Interviewer: What is the target?

Designer: It is a peptidase S24-like protein from Bacillota, possibly a single domain of a larger chain. The site combines beta strands rich in hydrophobic side chains with loops that carry several aspartates.

Interviewer: The binder is a nanobody, and both chains are numbered sequentially, without an antibody numbering scheme.

The target sequence is MTEIGIDDGDLVLIRQQDHADEGQIVVALVEREDATLKRYFPEPKKKRIRLHPENSSMADIYADAKDVIIQGVAVKVIKVNDLS

The starting nanobody is QVQLQESGGGLVQAGGSLRLSCAASGRTLNLQNMGWFRQAPGTEREFVAAIAIRSGTTYYADSVKGRFTISIDKAKNTVYLQMNSLKPEDTAVYYCAASDVPGSSIVMIYWGQGTQVTVSS

Co-folded model of the target and the binder:
């Protein structure tokens, strides 16, 4: 979560829901992994979802749509500099 | 998986005090942060205060520093907001929020239903 747009100490406000639109930042998990922030890119024709972790050192995750659980979408990011 | 229940809101005269409580229940073992936000009609939800559960580190919006104090009772998974020297502009619905999302950012995913605070002049 140290990639572009979200830095250490930033506040991310999540609206709980089980669905998302393409390009949204979501809290999601794949299978039994911990839920983390990812950018959501569905591929409906392939029944697959590409998840882009916000950490630039991590590769994209490709998973069957049925194996991805969305817990919510980011609706606001409060930057650490904006808290002052 | 985590439910938040606020209490302690109400009507108070300017200069007065209120203490809000927020109890967390459910799968609380992985909670990392809890906090308070507020929203007045026609405005965006605003950060008020947060606390890191493990370290006890606190964070405050500039508008409430010196007047509000966040604290936690870890045994009860309950966070408190002591609000002193209340002003009419503190009038809002106050929401409790909590995070169990790992990482270095504070990801508020669980929300209470809110408690109304009204400060009359």
């Amino acid at each position: 979560m140290t990639e572009i747009g979200i830095d250490d100490g930033d506040l991310v406000l999540i609206r709980q829901q089980d669905h998302a639109d393409e390009g949204q930042i979501v809290v999601a998990l794949v299978e039994r992994e911990d839920a983390t922030l990812k950018r959501y890119f569905p591929e409906p024709k392939k029944k697959r979802i590409r998840l882009h972790p916000e950490n630039s050192s991590m590769a994209d995750i490709y998973a069957d749509a049925k194996d991805v659980i969305i817990q919510g979408v980011a609706v606001k990011v409060i930057k650490v500099n904006d808290l002052s | 998986q985590v439910q938040l229940q606020e209490s302690g809101g109400g009507l108070v005269q300017a200069g007065g005090s209120l203490r809000l409580s927020c109890a967390a229940s459910g799968r609380t073992l992985n909670l990392q942060n809890m906090g308070w936000f507020r929203q007045a009609p026609g405005t965006e939800r605003e950060f008020v205060a947060a606390i890191a559960i493990r370290s006890g580190t606190t964070y405050y919006a500039d508008s409430v520093k010196g007047r509000f104090t966040i604290s936690i009772d870890k045994a009860k998974n309950t966070v408190y907001l002591q609000m002193n020297s209340l002003k009419p502009e503190d009038t809002a619905v106050y929401y409790c929020a909590a995070s169990d999302v790992p990482g270095s950012s504070i990801v508020m995913i669980y929300w209470g239903q809110g408690t109304q605070v009204t400060v009359s002049s």

How do they meet?

Designer: Every structure and outcome here is a computed prediction, untested by experiment. The binder's CDR3 loop runs alongside the target's residues 9 to 14, pairing backbone to backbone like an added strand. From the binder's framework, Phe37, Phe47 and Trp111 cover the target's Leu11 and Leu13, and Glu44 forms a salt bridge with its Lys76.

Interviewer: What happens with Ser104→Arg and Ile106→Arg in CDR3?

Designer: The variant ranks worse than its parent, the starting design. Ser104 hydrogen-bonds to the target's Asp8 and pairs with its Gly9 backbone, while Ile106 pairs with Asp10 and Val12 and rests against Leu11. Arginine might seem suited to nearby aspartates, but no reliable complex emerges, and either replacement could be responsible.

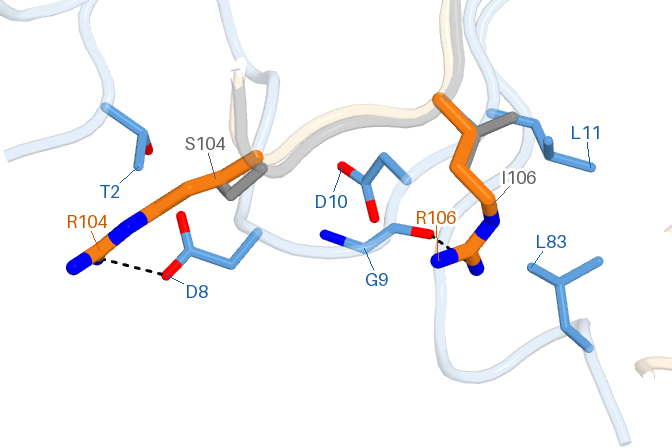
Ser104→Arg and Ile106→Arg near the target's Asp8, Asp10 and Leu11, with old side chains gray, new ones orange and target residues blue. Here and below, any dashes link polar atoms that lie close in one sampled model; a bond that most other predictions lack is treated as absent in the text.

Interviewer: And Pro102→Leu with Ile106→Asn, also in CDR3?

Designer: That ranks far worse, with no dependable placement on the target. The parent's Pro102 sits against the target's Asp34. Removing its ring may loosen the loop, while asparagine makes a poor hydrophobic partner for the target's Leu11.

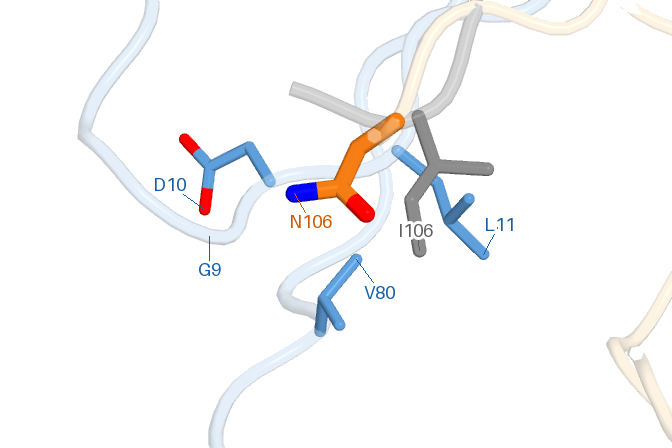
Ile106→Asn beside the target's Gly9, Asp10 and Leu11.

Interviewer: What about Ser104→Ile with Tyr110→Phe, at the end of CDR3?

Designer: This variant ranks far lower, and its binding geometry is uncertain. Isoleucine cannot supply serine's hydrogen bond to the target's Asp8. Tyr110 only grazes the target's Gln16, but its lost hydroxyl cannot be ruled out as a cause.

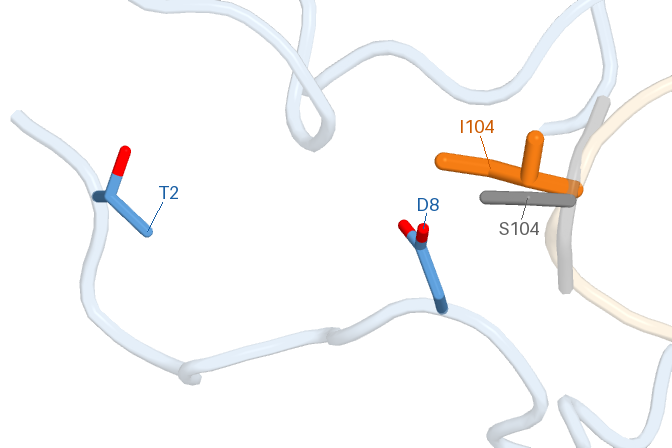
Ser104→Ile near the target's Thr2 and Asp8.

Interviewer: How does Ser104→Pro fare?

Designer: It ranks better and becomes the parent. Proline gives up the hydrogen bond to the target's Asp8, yet still lies against that residue, keeps the Gly9 backbone pairing and reaches Glu54. The binder's Ser105 also gains a hydrogen bond to Glu54. So the hydroxyl at 104 is dispensable, and the ring probably holds the loop in a suitable shape.

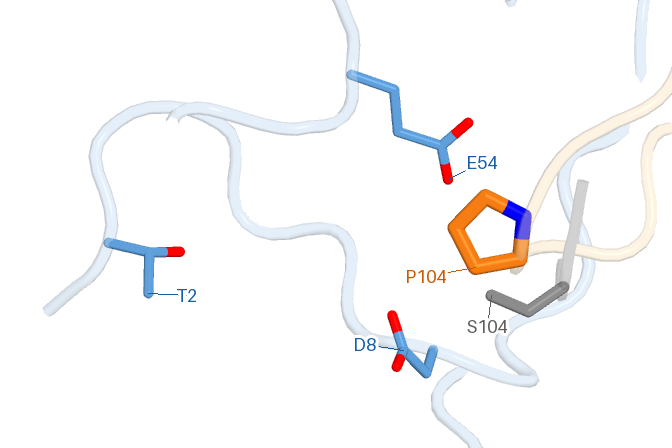
Ser104→Pro with the target's Thr2, Asp8 and Glu54.

Interviewer: What do Met108→Gly and Tyr110→Val do in CDR3?

Designer: They are predicted to impair binding greatly. Met108 covers the target's Leu11 and pairs with the backbone of Val12 and Ile14, whereas glycine merely brushes Ile14 and Gln16. Val110 makes no lasting contact. The binder shifts, and its Glu44 and Arg45 lose hold of the target's Lys76. Glycine favors strands poorly and may unsettle the pairing, though valine could contribute too.

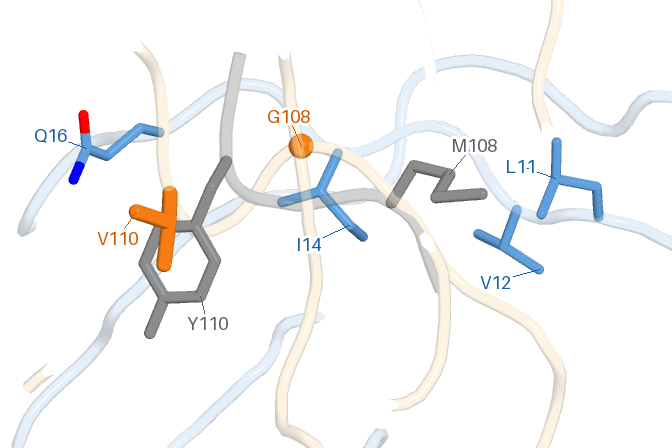
Met108→Gly and Tyr110→Val beside the target's Leu11, Val12, Ile14 and Gln16.

Interviewer: And the CDR3 pair Ser105→Pro and Ile109→Val?

Designer: It ranks lower. Pro105 trades serine's hydrogen bonds with the target's Glu54 for packing against Ile6, Asp8 and Val12, and neighboring Pro104 loses its pairing with the target's Gly9. The shorter Val109 still touches the target's Ile14 and Val27 but misses Gln71. Consecutive prolines may overconstrain the loop, although the effects cannot be separated.

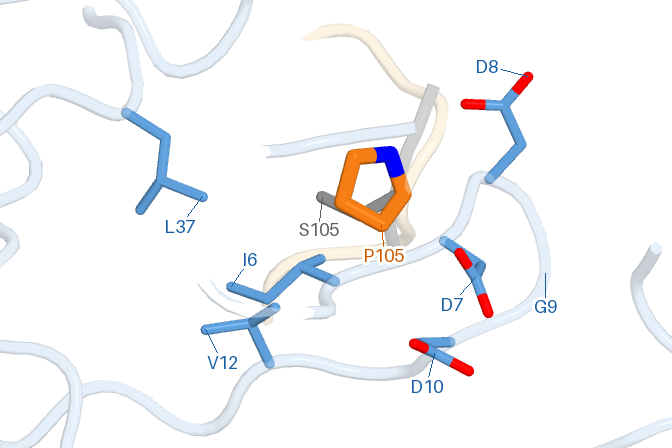
Ser105→Pro among the target's Ile6, Asp8, Val12 and Leu37.

Interviewer: What comes of Ile106→Arg with Tyr110→Leu?

Designer: The design is expected to be a much weaker binder, with no credible docked structure. Arginine puts a charge where Ile106 meets the target's Leu11, and leucine removes the ring near its Gln16. Every variant replacing Ile106 has ranked lower, which suggests a hydrophobic preference, but each carries another change.

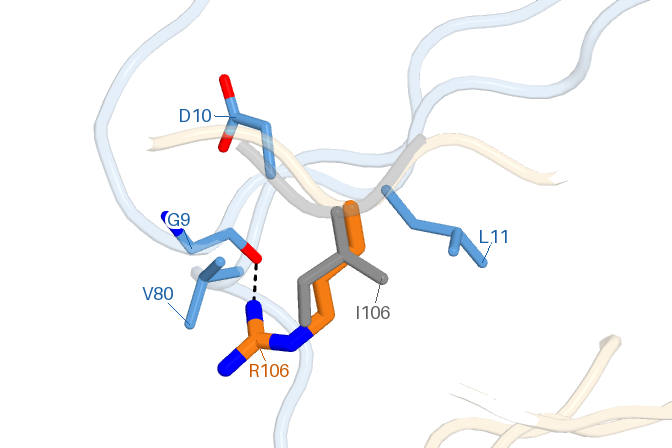
Ile106→Arg beside the target's Gly9, Asp10 and Leu11.

Interviewer: How about Ser105→Tyr with Ile109→Phe?

Designer: This ranks far worse and yields no trustworthy complex. The parent's Ser105 bonds to the target's Glu54, and Ile109 fits against its Ile14, Val27 and Gln71. An aromatic ring may be too bulky at either spot.

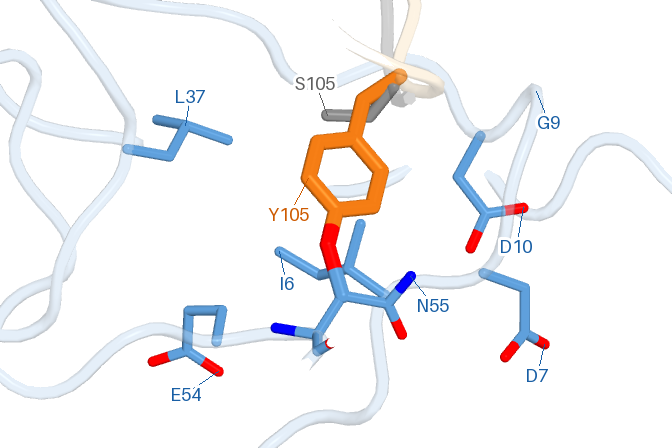
Ser105→Tyr near the target's Ile6, Leu37, Glu54 and Asn55.

Interviewer: And Pro104→Glu with Ser105→Trp?

Designer: The pair ranks far lower, leaving the binder's placement unresolved. Glutamate removes the proline ring and brings negative charge toward the target's Asp8 and Glu54. Tryptophan puts a large ring system where a small serine bonds to Glu54. Repulsion and crowding are both plausible.

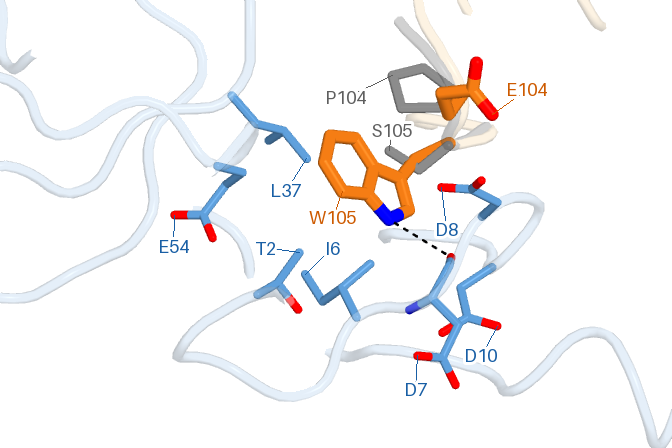
Pro104→Glu and Ser105→Trp near the target's Asp8, Leu37 and Glu54.

Interviewer: In CDR2, what do Ala52→Ile and Tyr59→His do?

Designer: Together they are predicted to improve binding, and both carry forward into the new parent. Position 52 has no persistent target contact before or after, while His59 touches the target's Leu83, which tyrosine does not. The binder's Ile106 gains contact with the target's Gly9, and its Arg45 loses a backbone hydrogen bond to Lys76. The new packing may help, but neither replacement can take the credit alone.

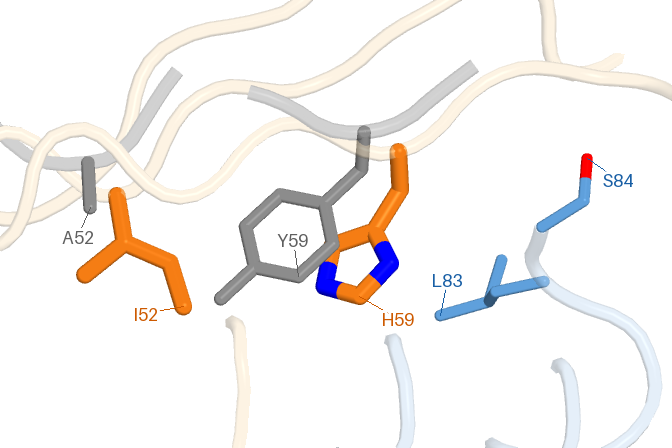
Ala52→Ile and Tyr59→His with the target's Leu83 and Ser84.

Interviewer: What about Ser55→Gly in CDR2 with Ile109→Thr?

Designer: That ranks worse. Position 55 stays clear of the target. Ile109 in this parent touches the target's Ile14, Gln16, Val27 and Gln71, and threonine retains only Ile14. The binder's Ser105 also loses its hydrogen bond to the target's Glu54.

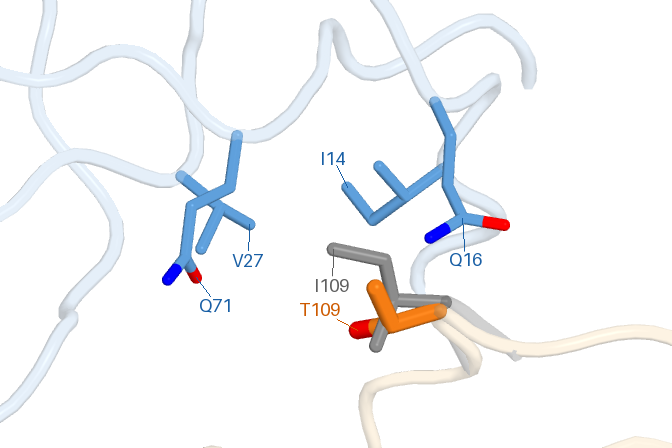
Ile109→Thr with the target's Ile14, Gln16, Val27 and Gln71.

Interviewer: And Ile109→Thr by itself?

Designer: It also ranks lower, so Gly55 is not needed for a decline. Threonine again reaches only the target's Ile14, while the binder's Val101 and Pro104 lose contact with the target's Thr36 and Glu54, respectively. In this parent, a smaller, more polar side chain apparently covers the patch less well.

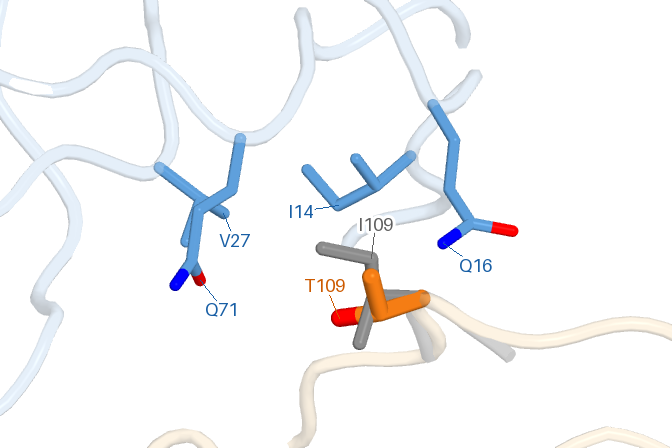
Ile109→Thr alone, facing the target's Ile14, Gln16, Val27 and Gln71.

Interviewer: What does Ser105→Arg give?

Designer: It gives a variant that ranks far worse, with no convincing bound arrangement. Serine hydrogen-bonds to the target's Glu54, so a salt bridge might seem within reach. The likely obstacle is size, since the tyrosine and tryptophan variants fare similarly.

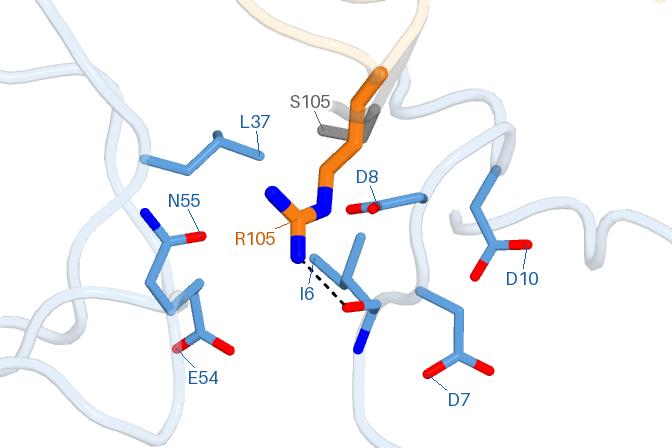
Ser105→Arg near the target's Asp7, Asp8, Asp10 and Glu54.

Interviewer: And Ser105→Thr?

Designer: This is expected to be a weaker binder. Threonine keeps a hydroxyl, but it settles against the target's Val12 and Leu37 instead of bonding to Glu54. The binder's Pro104 loses touch with Glu54 too. Even an added methyl group seems to disturb the local fit.

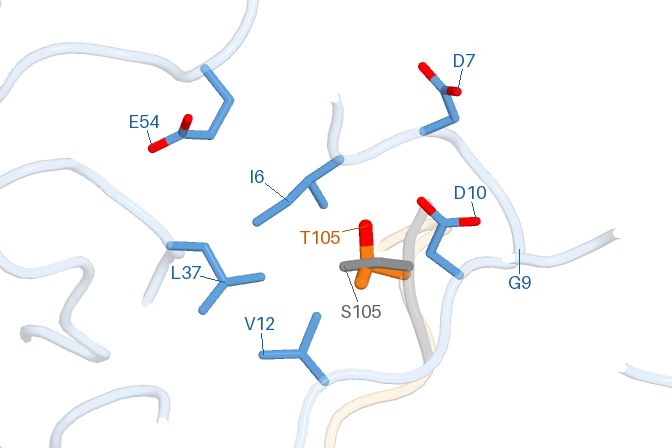
Ser105→Thr near the target's Val12, Leu37 and Glu54.

Interviewer: How does Leu29→Ser in the binder's CDR1 fare with Ile109→Thr?

Designer: It ranks far lower, and no reliable complex forms in the prediction. The drop exceeds that of Ile109→Thr alone, which implicates the serine. The binder's Leu29 has no sustained target contact, so the interface does not explain this. It may support the nanobody's own loops.

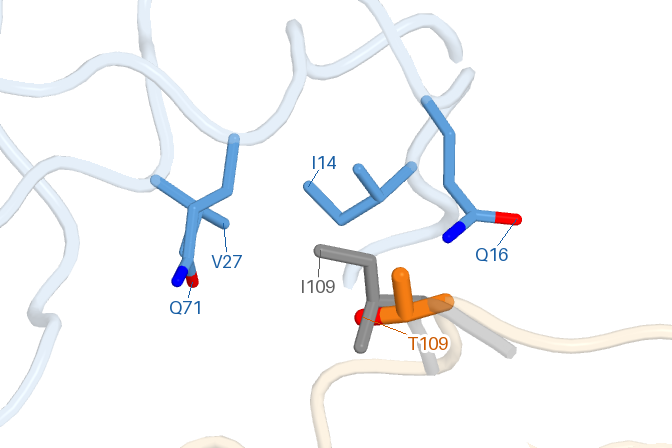
Ile109→Thr, from the variant with Leu29→Ser, near the target's Ile14, Val27 and Gln71.

Interviewer: What about Ser99→Gly, at the base of CDR3, with Ile109→Thr?

Designer: The variant ranks higher and becomes the parent, keeping both replacements. Position 99 has no stable target contact as either residue, and Thr109 still touches only the target's Ile14. However, the binder's Tyr110 gains a hydrogen bond to the target's Gln71, and Val101 reaches its Ala35, while contacts from Pro104 to Glu54 and Val107 to Leu37 disappear. Because threonine alone ranks lower, glycine makes the difference, perhaps by letting the loop resettle. Whether it would help with Ile109 retained is unknown.

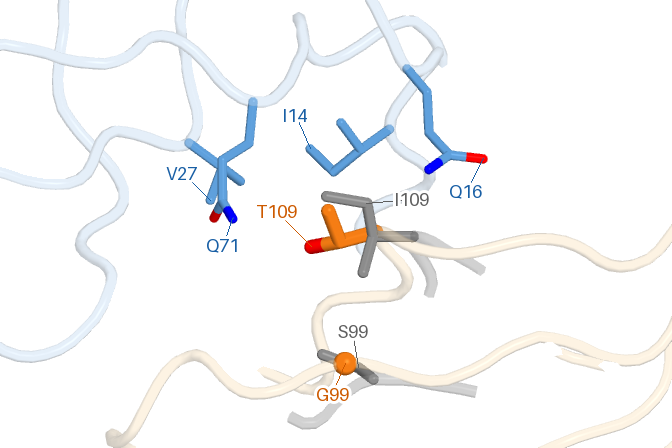
Ser99→Gly and Ile109→Thr with the target's Ile14, Gln16, Val27 and Gln71.

Interviewer: What happens with Ser105→Gly?

Designer: It is predicted to impair binding. In this parent, Ser105 only skims the target around Ile6 to Val12. Glycine gains a backbone hydrogen bond with the target's Asp7, but the binder's Pro104 loses both its Asp8 contact and its Gly9 pairing. Extra flexibility here may displace the neighboring residue.

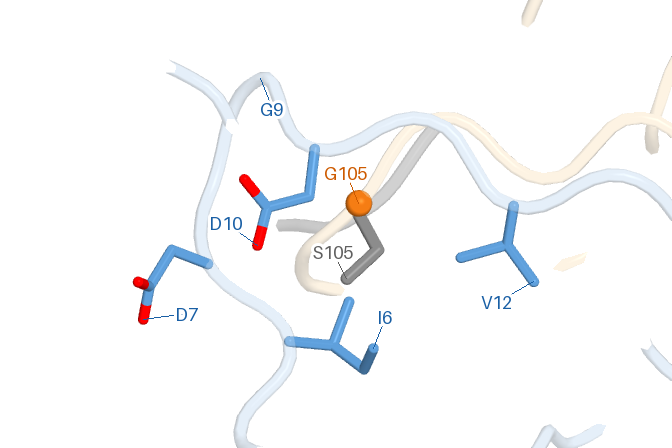
Ser105→Gly beside the target's Ile6, Asp7, Gly9 and Val12.

Interviewer: And Met108→Phe with Thr109→Met?

Designer: They rank worse. Phe108 keeps methionine's contact with the target's Leu11 and the backbone pairing, and Met109 extends beyond Ile14 to Val27 and Gln71. Yet the binder's Tyr110 loses its bond to Gln71, while Phe37 and Pro102 part from the target's Leu11 and Asp34, respectively. The added bulk may gain local contact at its neighbors' expense.

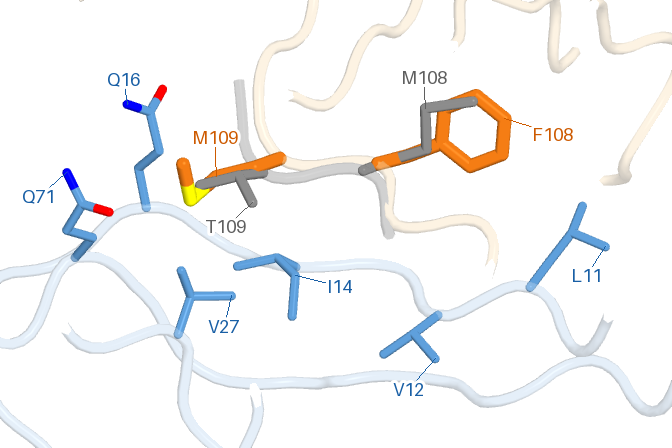
Met108→Phe and Thr109→Met with the target's Leu11, Ile14, Val27 and Gln71.

Interviewer: Which design is best overall?

Designer: It is the one carrying Ala52→Ile, Tyr59→His, Ser99→Gly, Ser104→Pro and Ile109→Thr. It ranks far better than the start, and its interface is predicted with confidence.

Its sequence is QVQLQESGGGLVQAGGSLRLSCAASGRTLNLQNMGWFRQAPGTEREFVAAIIIRSGTTHYADSVKGRFTISIDKAKNTVYLQMNSLKPEDTAVYYCAAGDVPGPSIVMTYWGQGTQVTVSS

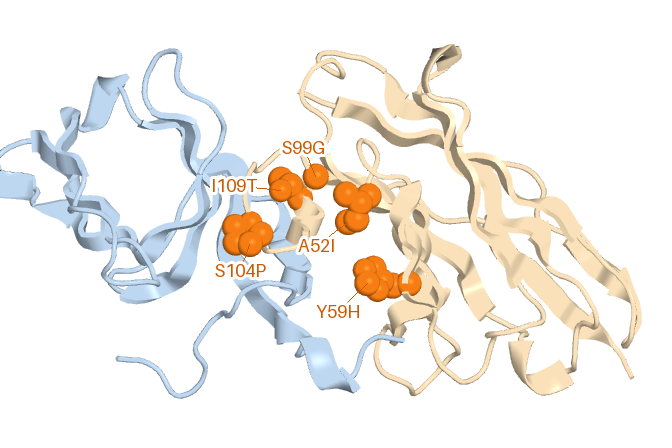
The final complex, with the target pale blue, the binder pale orange and side chains that differ from the start as orange spheres.

Interviewer: What does this target want from a binder?

Designer: The predictions favor a CDR3 that pairs with the target's backbone from Gly9 to Ile14, through binder positions 104, 106 and 108. Hydrophobic side chains carry much of the rest: the binder's Ile106, Met108, Phe37 and Phe47 cover the target's Leu11, Phe37 and Trp111 cover Leu13, Val107 meets Ile14, and Val101 meets Val27. Around them, the binder's Glu44 pairs with the target's Lys76, and Tyr110 bonds to its Gln71.

Within the binder, they favor proline at 104, serine at 105, and the Ile52 and His59 pair in CDR2. Position 109 prefers isoleucine to threonine when 99 is serine, but glycine at 99 with threonine at 109 ranks above both. They disfavor bulk or glycine at 105 and the loss of the binder's Leu29. On evidence from paired replacements only, they also disfavor polar or charged residues at 106 and glycine at 108. Despite the target's acidic loops, none of the added arginines is predicted to help.